# Changes to an antibody Fv against a four helix bundle protein

The target was a four helix bundle protein from a Saprospiraceae bacterium.

Target sequence (residues cited without a prefix): MIEKMHFGYERLFVWKEAKSLTVAIYELTRSFPEDEKFGLSSQLRRSIASVTYNLAEGSTRVTKREQARFVEIAFGSLIESASQLDVAKDLFYLDIESHKSLKMKYVKLSHQIIRYRKGILQREDIT

Starting Fv (heavy chain H: and light chain L:, each numbered sequentially): VH: EVQLVESGGGLVQPGKSLKLSCEASGFRLEYYPMHWVRQAPGRGLESVAYISMDENDIKYADAVKGRFTVSRDNAKNLLFLQMNILKSEDTAMYYCARLNVRTRYWGQGTMVTVSS VL: DIQMTQSPSSLPASLGDRVTINCQASQDLQQRLNWYQQKPGKAPKLLIYYIPNLADGVPSRFSGSGSGRDSSFTISSLESEDIGSYYCQQKRGGLLTFGPGTKLEIK

Structure prediction before any mutation:
């Protein structure tokens, strides 16, 4: 039985990867100290979720210029999140191996977002 | 609640094989690196195997390299340890573990006895 | 390979004593050393993570310190519930390395 898809972003590979990484960060931050609940834990969750949300919002825009703008915001959020993850490692909130594994996912996603943005800009606008 | 339950242990003859399973509940296995650790009766703790969350980094203790294989099935939330060419030195309680800097979750263990 | 030693291997002590157990690694610990307590028939319990941090719910009579290749674990005043084996542990490249253990007993 084929289910009906509701929104275009549900087919978007970069969105699926961003969502998976968002969940991984939520799982990671469950183990952070309680006094970081509204600090680094919240900041990490917010920055990585912003990647997912901006990719979804961009996918609904009509012009390639607007679509690309949201993808750029998503990319900036990904870099912010990676920086926060580096701080978490230096604070001993996660071990070096877990940081390496997650950082590789960030790097891979950054390349996917770059390619996705290039693909958008090579399309003709729909007016 | 996080729980880890090992199974598949037993009495086996040297040279034979066993496959251990670890069923995870209360968390999704795919988001965590996992470990196998063993303890021979009356002896200290010895790490056996490590598998990263994305399975791209797998490590084995020297004593088991080439004989043991760690793997996981994330859809079924299962971790495995395939133990081939078992030796008497492999006799131990085998634990699966989810270890983080601040948190430690261990199974109750499954006993493997390798004896003629 | 990282190799770890502990001393002493067995430590008889009296209630109320200050107890110290030492651990030495073959390479710099870089603060990534942990201390565990294990009771017979039980899984190991984390006491100290990435020295000197005390694990959640662990009494303040337990402490760990160290620099370079050395770490010491201290119980400021021994209680009967502290009987068991103690292990230092380091993690490198994902794989764990445990010290040989110290058996703490009431004399």
């Amino acid at each position: 039985m084929i289910e009906k898809m509701h929104f275009g972003y549900e087919r978007l590979f970069v969105w699926k990867e961003a969502k998976s990484l968002t969940v991984a960060i939520y799982e990671l931050t469950r183990s952070f100290p309680e006094d970081e609940k509204f600090g680094l834990s919240s900041q990490l969750r917010r920055s990585i979720a912003s990647v997912t949300y901006n990719l979804a919002e961009g996918s609904t825009r009509v012009t390639k210029r607007e679509q690309a703008r949201f993808v750029e915001i998503a990319f900036g959020s990904l870099i912010e999140s990676a920086s926060q993850l580096d701080v978490a490692k230096d604070l001993f909130y996660l071990d070096i191996e877990s940081h390496k594994s997650l950082k590789m996912k960030y790097v891979k996603l950054s390349h996917q977002i770059i390619r996705y943005r290039k693909g958008i800009l090579q399309r003709e606008d729909i007016t | 609640e996080v729980q880890l339950v090992e199974s598949g242990g037993g009495l086996v003859q040297p040279g034979k094989s066993l496959k251990l399973s670890c069923e995870a509940s209360g968390f999704r296995l795919e988001y965590y690196p996992m470990h196998w650790v063993r303890q021979a009766p009356g002896r200290g703790l010895e790490s056996v195997a490590y598998i990263s969350m994305d399975e791209n980094d797998i490590k084995y203790a020297d004593a088991v390299k080439g004989r043991f294989t760690v793997s996981r099935d994330n859809a079924k939330n299962l971790l495995f340890l395939q133990m081939n060419i078992l030796k008497s030195e492999d006799t131990a309680m085998y634990y699966c573990a989810r270890l983080n800097v601040r948190t430690r979750y261990w199974g109750q263990g499954t006993m493997v006895t390798v004896s003629s | 390979d990282i190799q770890m030693t502990q001393s002493p291997s067995s430590l008889p002590a009296s209630l109320g004593d200050r107890v110290t157990i030492n651990c030495q690694a073959s390479q710099d610990l870089q603060q990534r050393l942990n201390w565990y307590q294990q009771k017979p028939g039980k899984a190991p319990k984390l006491l100290i993570y990435y020295i000197p941090n005390l694990a959640d719910g662990v009494p303040s009579r337990f402490s760990g310190s160290g620099s370079g290749r050395d770490s010491s674990f201290t119980i400021s005043s021994l209680e009967s519930e502290d009987i068991g084996s103690y292990y230092c542990q380091q993690k490198r490249g994902g794989l764990l390395t445990f010290g040989p253990g110290t058996k703490l007993e009431i004399k």

All structures were computer models, and all effects on binding were predicted from them rather than measured.

## Trial 1: H:V101M and L:G93H

Following H:V101M and L:G93H, the binder was predicted to bind more weakly, so the starting design remained the running best. In CDR-H3, methionine kept valine's contacts with L94 and D95 and also reached F92 and Y93. In CDR-L3, histidine only grazed E97, to which the glycine backbone had hydrogen-bonded. Wider contact did not ensure a gain, though either change could have caused the loss.

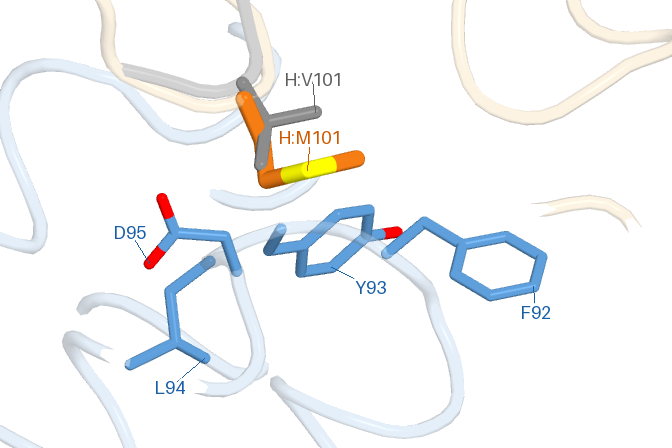
H:V101M beside F92, Y93, L94 and D95, with the old side chain gray, the new one orange and target residues blue. Throughout, dashed lines are the polar contacts of just the one model drawn; a bond that most other predictions lack is treated as absent in the text.

## Trial 2: L:R92S and L:G93D

With L:R92S and L:G93D in place, the modelled binder appeared to match the running best, and neither change was kept. Serine gave up arginine's faint contact with E97, while aspartate lost the backbone hydrogen bond to that residue. This suggested that the bond was dispensable, unless the two CDR-L3 changes offset each other.

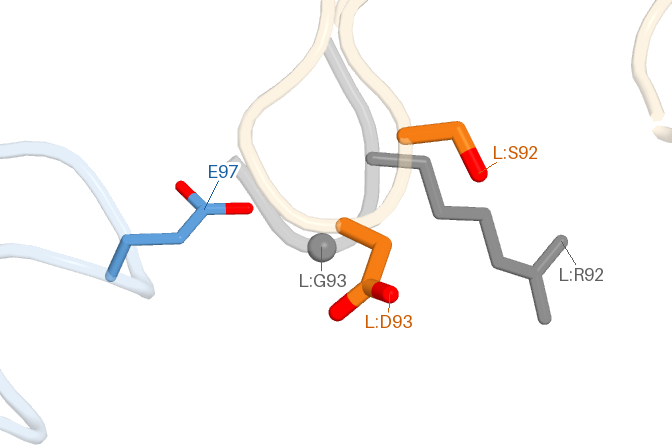
L:R92S and L:G93D beside E97.

## Trial 3: H:Y32R and L:R32E

Following H:Y32R and L:R32E, the target was predicted to be bound better than by the running best, and both changes were carried forward. In CDR-H1, tyrosine had hydrogen-bonded to E27. Arginine, longer and richer in donors, bonded to S31 and the backbone of E27 and L28. In CDR-L1, glutamate abandoned arginine's contact with I96.

Elsewhere, hydrogen bonds formed between the H:G26 backbone and R30 and between H:D54 and S101, and H:R102 moved from P33 to F92. The new polar network plausibly explained the gain, but neither change was tested alone.

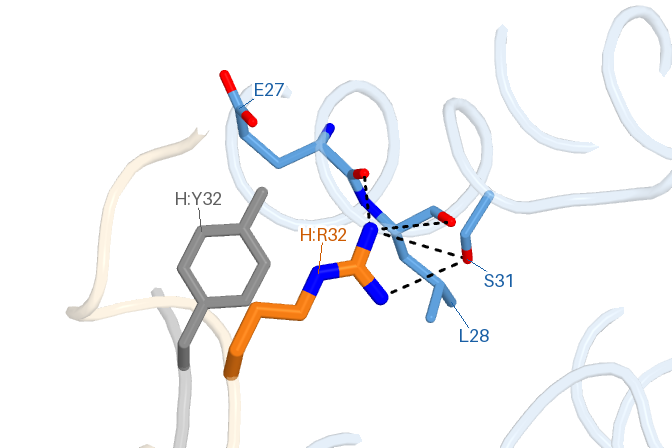
H:Y32R beside E27, L28 and S31.

## Trial 4: H:G26Y and H:Y50R

Once changed by H:G26Y and H:Y50R, the binder was expected to bind far less strongly, and the pair was discarded. Tyrosine lost the backbone hydrogen bond that H:G26 had made to R30, perhaps because it required a conformation easier for glycine. In CDR-H2, arginine merely brushed E97, as H:Y50 had. The bonds from H:R32 to the L28 backbone and from H:D54 to S101 also disappeared.

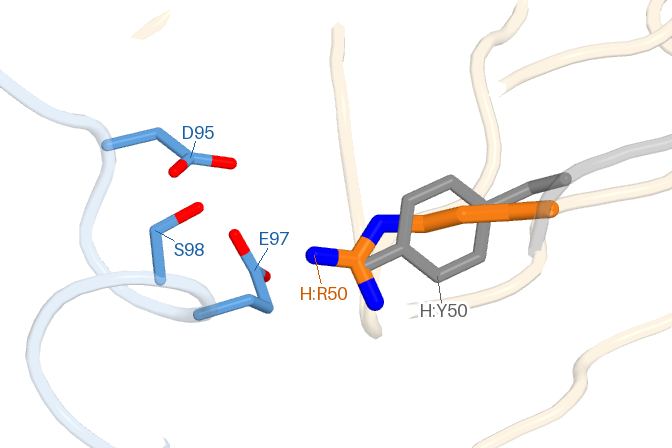
H:Y50R beside D95, E97 and S98.

## Trial 5: H:R28H and H:R98K

In terms of predicted binding, H:R28H with H:R98K was a large step backward and was dropped. In CDR-H1, histidine rested against E27, where arginine had only skimmed V23 and E27. In CDR-H3, lysine lost a marginal contact with S31. The likelier cost was indirect, since H:R32 lost its hydrogen bonds to S31 and the backbone of E27 and L28.

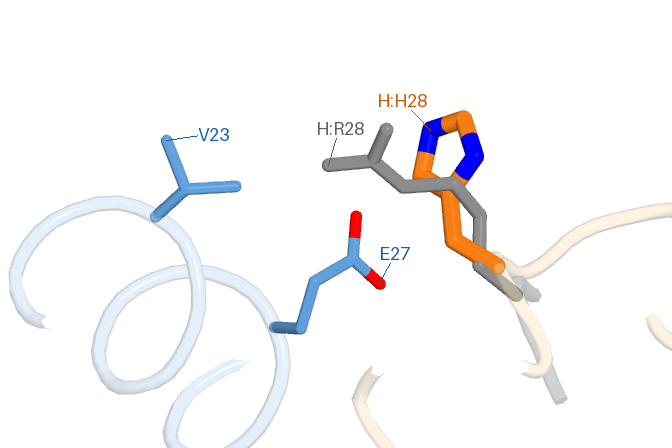
H:R28H beside V23 and E27.

## Trial 6: H:R32V and H:R98V

Computed binding under H:R32V and H:R98V was severely impaired, and the running best stood. Neither valine held a steady target contact, and a short nonpolar side chain could not reproduce the hydrogen bonds of H:R32. The binder shifted on the target, parting H:G26 from R30 and H:M53 from L102. H:R102 left F92 for P33 and a hydrogen bond to the S31 backbone, which evidently did not compensate.

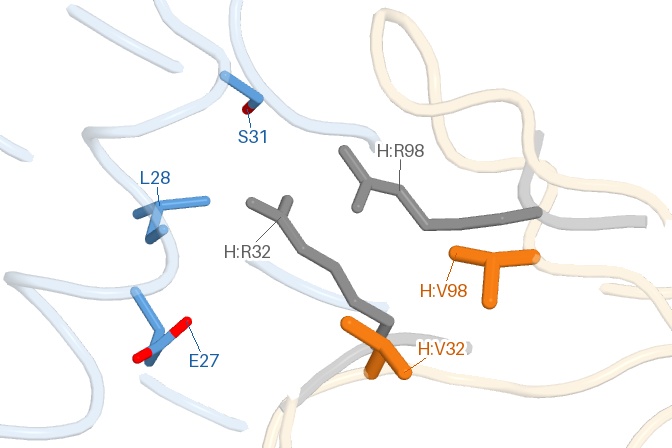
H:R32V and H:R98V beside E27, L28 and S31.

## Trial 7: H:P33N and H:N100D

Following H:P33N and H:N100D, the binder was predicted to bind more strongly and became the running best. In CDR-H1, proline had lain at the fringe of D95 and S98, whereas asparagine, with its polar amide, hydrogen-bonded to S98. In CDR-H3, aspartate touched S31 as lightly as its predecessor.

The gain came despite lost contacts between H:G26 and R30, H:R32 and L28, and H:R102 and F92. The S98 bond was the most visible explanation, although the added charge could also have contributed.

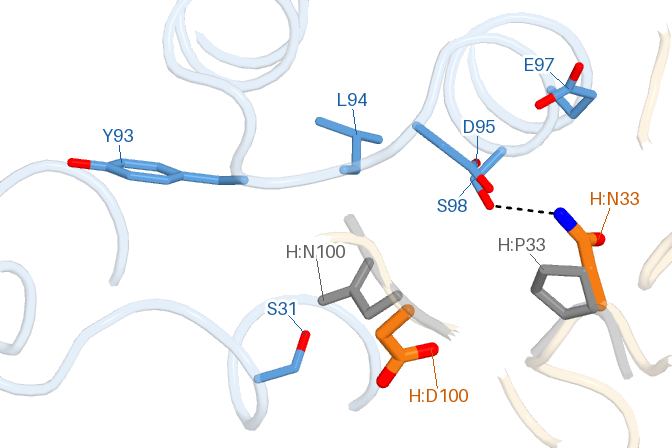
H:P33N and H:N100D beside S31, Y93, L94, D95, E97 and S98.

## Trial 8: H:R28I

With H:R28I in place, the modelled binder appeared to outbind the running best, and the change was kept. H:R28 had by then formed a salt bridge with E27. Isoleucine instead lay against that glutamate, while H:R32 took over the salt bridge and also packed against it. The two arginines may have competed for one carboxylate, so that removing one charge allowed a better pairing.

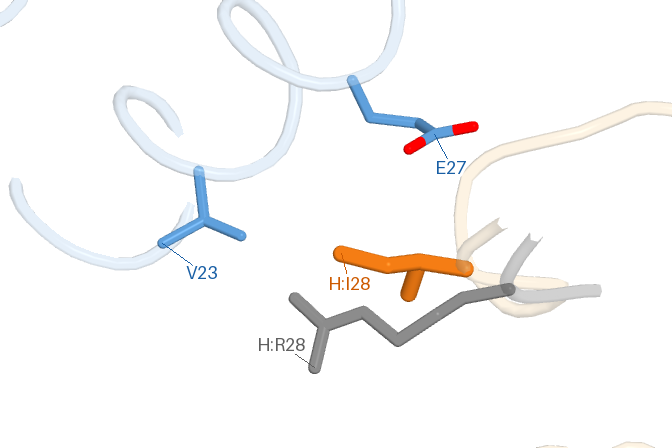
H:R28I beside V23 and E27.

## Trial 9: L:N53H and L:G93D

Following L:N53H and L:G93D, the target was predicted to be bound about as well as by the running best, which was retained. In CDR-L2, the histidine ring settled against F92, which asparagine had scarcely reached, and H:V101 gained contact with Y93. Aspartate, like glycine, stayed at the edge of E97. The extra contact with aromatic residues brought no net benefit.

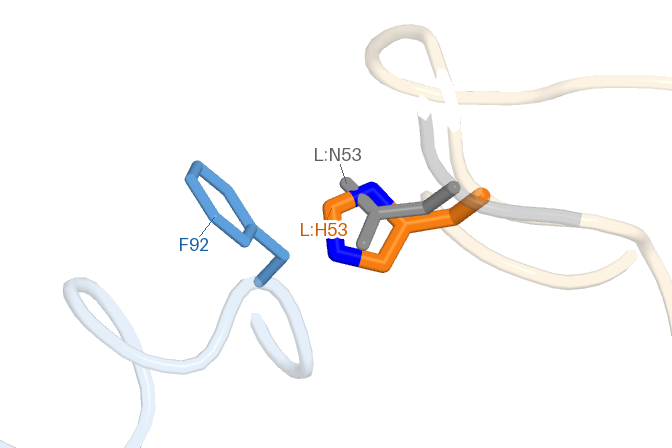
L:N53H beside F92.

## Trial 10: L:G93A

Once changed by L:G93A, the binder was expected to bind about as strongly, and alanine was not adopted. Both residues made only glancing contact with E97, so the added methyl group apparently found room but little to engage.

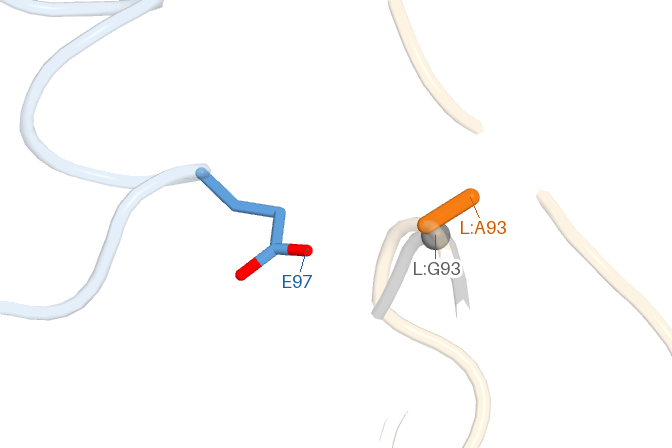
L:G93A beside E97.

## Trial 11: L:L95K

In terms of predicted binding, L:L95K was neither a gain nor a loss, and it was not kept. Neither leucine nor lysine engaged the target consistently from this CDR-L3 position. The backbones of H:I28 and L:G93 gained hydrogen bonds to E27 and E97, respectively, without evident effect.

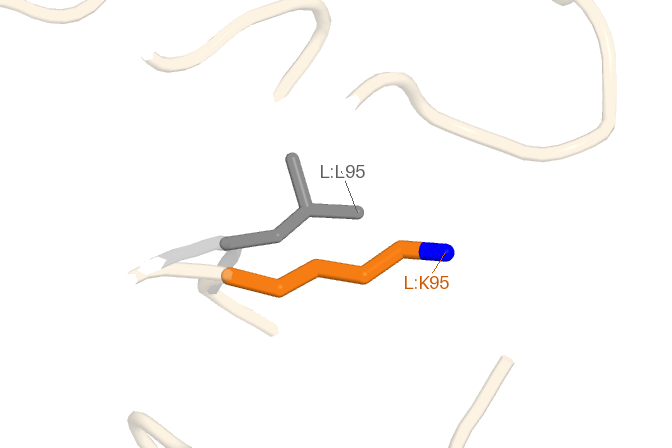
L:L95K, with no target residue close enough to be drawn.

## Trial 12: H:T103I and L:L33V

Computed binding under H:T103I and L:L33V was impaired, and both were discarded. In CDR-H3, isoleucine lost threonine's slight contact with S31, while the CDR-L1 position had no lasting target contact before or after. The hydrogen bond from H:D54 to S101 disappeared, suggesting an indirect effect, but the changed residues' own contacts did not explain the result.

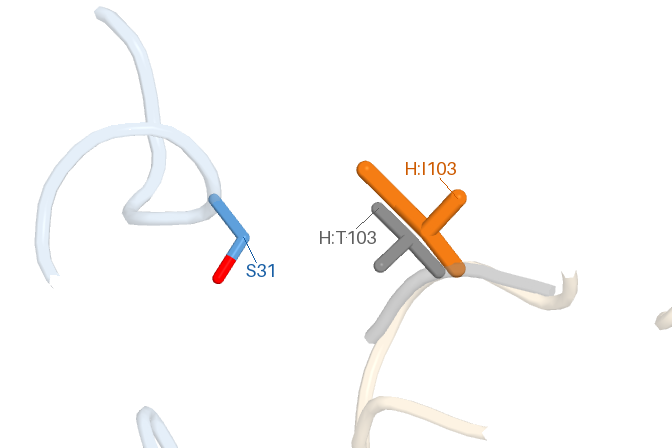
H:T103I beside S31.

## Trial 13: H:I28S and L:G94A

Following H:I28S and L:G94A, the binder was predicted to bind far more weakly, and the running best stood. The small serine lost isoleucine's contact with E27, and H:R32 lost both its packing and its salt bridge there. In CDR-L3, alanine pressed against E97 but lacked glycine's backbone hydrogen bond to it. H:M53 also parted from S98. With polar contacts to both glutamates disrupted, the loss could not be assigned to one change.

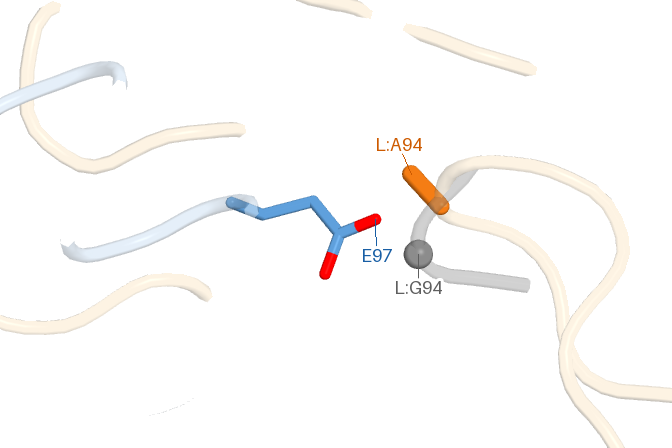
L:G94A beside E97.

## Trial 14: H:R102G and L:G93D

With H:R102G and L:G93D in place, the modelled binder appeared to underperform the running best and was set aside. Glycine removed the CDR-H3 side chain that had leaned on P33, while aspartate remained peripheral to E97. H:M53 lost S98 and H:D54 lost S101, although the H:I28 backbone gained a bond to E27. Because L:G93D had been tolerated in other pairs, H:R102G was the likelier cause.

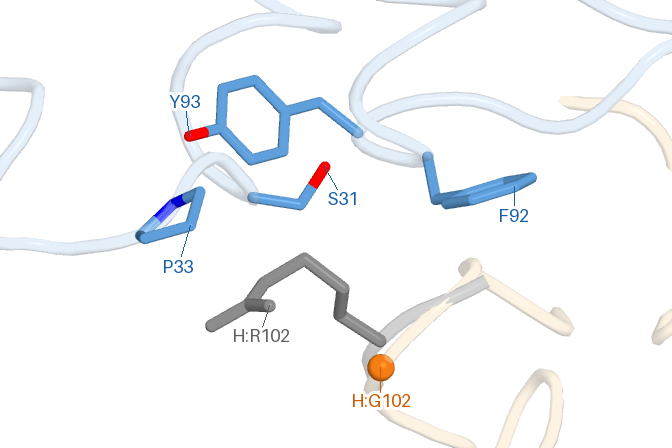
H:R102G beside S31, P33, F92 and Y93.

## Trial 15: L:N53H and L:L95K

Following L:N53H and L:L95K, the target was predicted to be bound about as well as by the running best, and neither was adopted. Histidine again made fuller contact with F92, lysine again found no stable partner, and the L:G93 backbone bonded to E97. As before, these added light-chain contacts seemed to count for little.

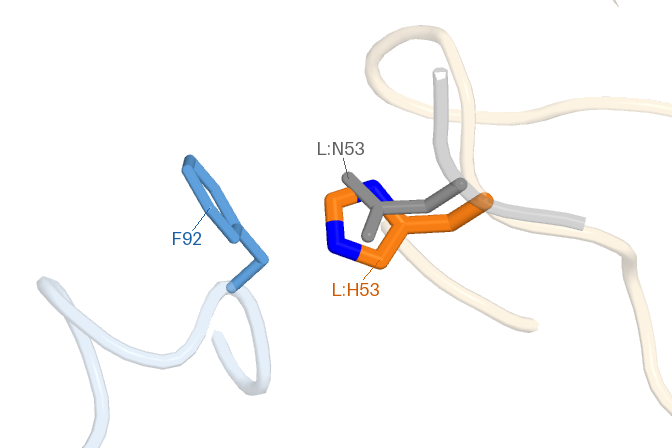
L:N53H beside F92.

## The final design

The best design overall came from trial 8 and carried H:R28I, H:Y32R, H:P33N, H:N100D and L:R32E. It was predicted to bind far better than the starting design, and its interface was modelled with confidence.

Final sequence: VH: EVQLVESGGGLVQPGKSLKLSCEASGFILEYRNMHWVRQAPGRGLESVAYISMDENDIKYADAVKGRFTVSRDNAKNLLFLQMNILKSEDTAMYYCARLDVRTRYWGQGTMVTVSS VL: DIQMTQSPSSLPASLGDRVTINCQASQDLQQELNWYQQKPGKAPKLLIYYIPNLADGVPSRFSGSGSGRDSSFTISSLESEDIGSYYCQQKRGGLLTFGPGTKLEIK

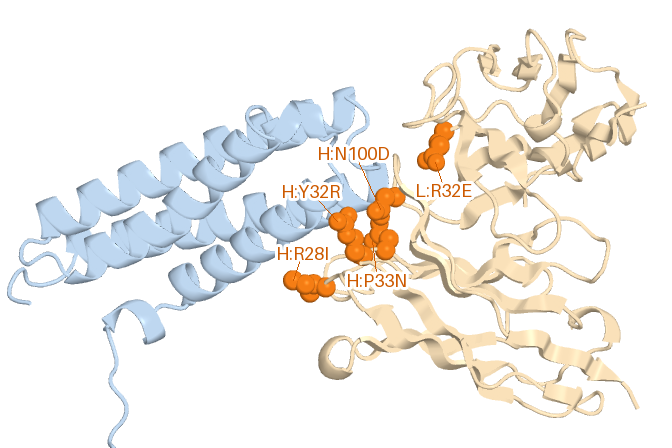
The whole final complex, with the target pale blue, the binder pale orange and side chains that differ from the start as orange spheres.

## What the predictions favored

At the target helix bearing E27, the predictions favored a positive side chain at H:32 to pair with the glutamate, flanked by nonpolar bulk from H:I28 and H:Y31. Along the helix bearing S98, they favored short polar side chains, with H:N33 bonding to S98 and H:D54 to S101, while H:M53 covered both serines and L102.

The target's loops were met by H:V101 against F92, L94 and D95, H:R102 against P33, and the aromatic L:Y50 against F92. L:K91, which was never varied, formed salt bridges with D95 and E97. Glycines at H:26 and L:94 supplied backbone hydrogen bonds to R30 and E97.

The predictions disfavored enlarging those glycines, shrinking H:I28, H:R32 or H:R102, and replacing H:R98, although all of that evidence came from paired changes. Changes at L:53, L:93 and L:95 offered no gain. The clearest thing to avoid was disturbing the contacts of H:R32 around E27, some of which were lost in every large predicted decline.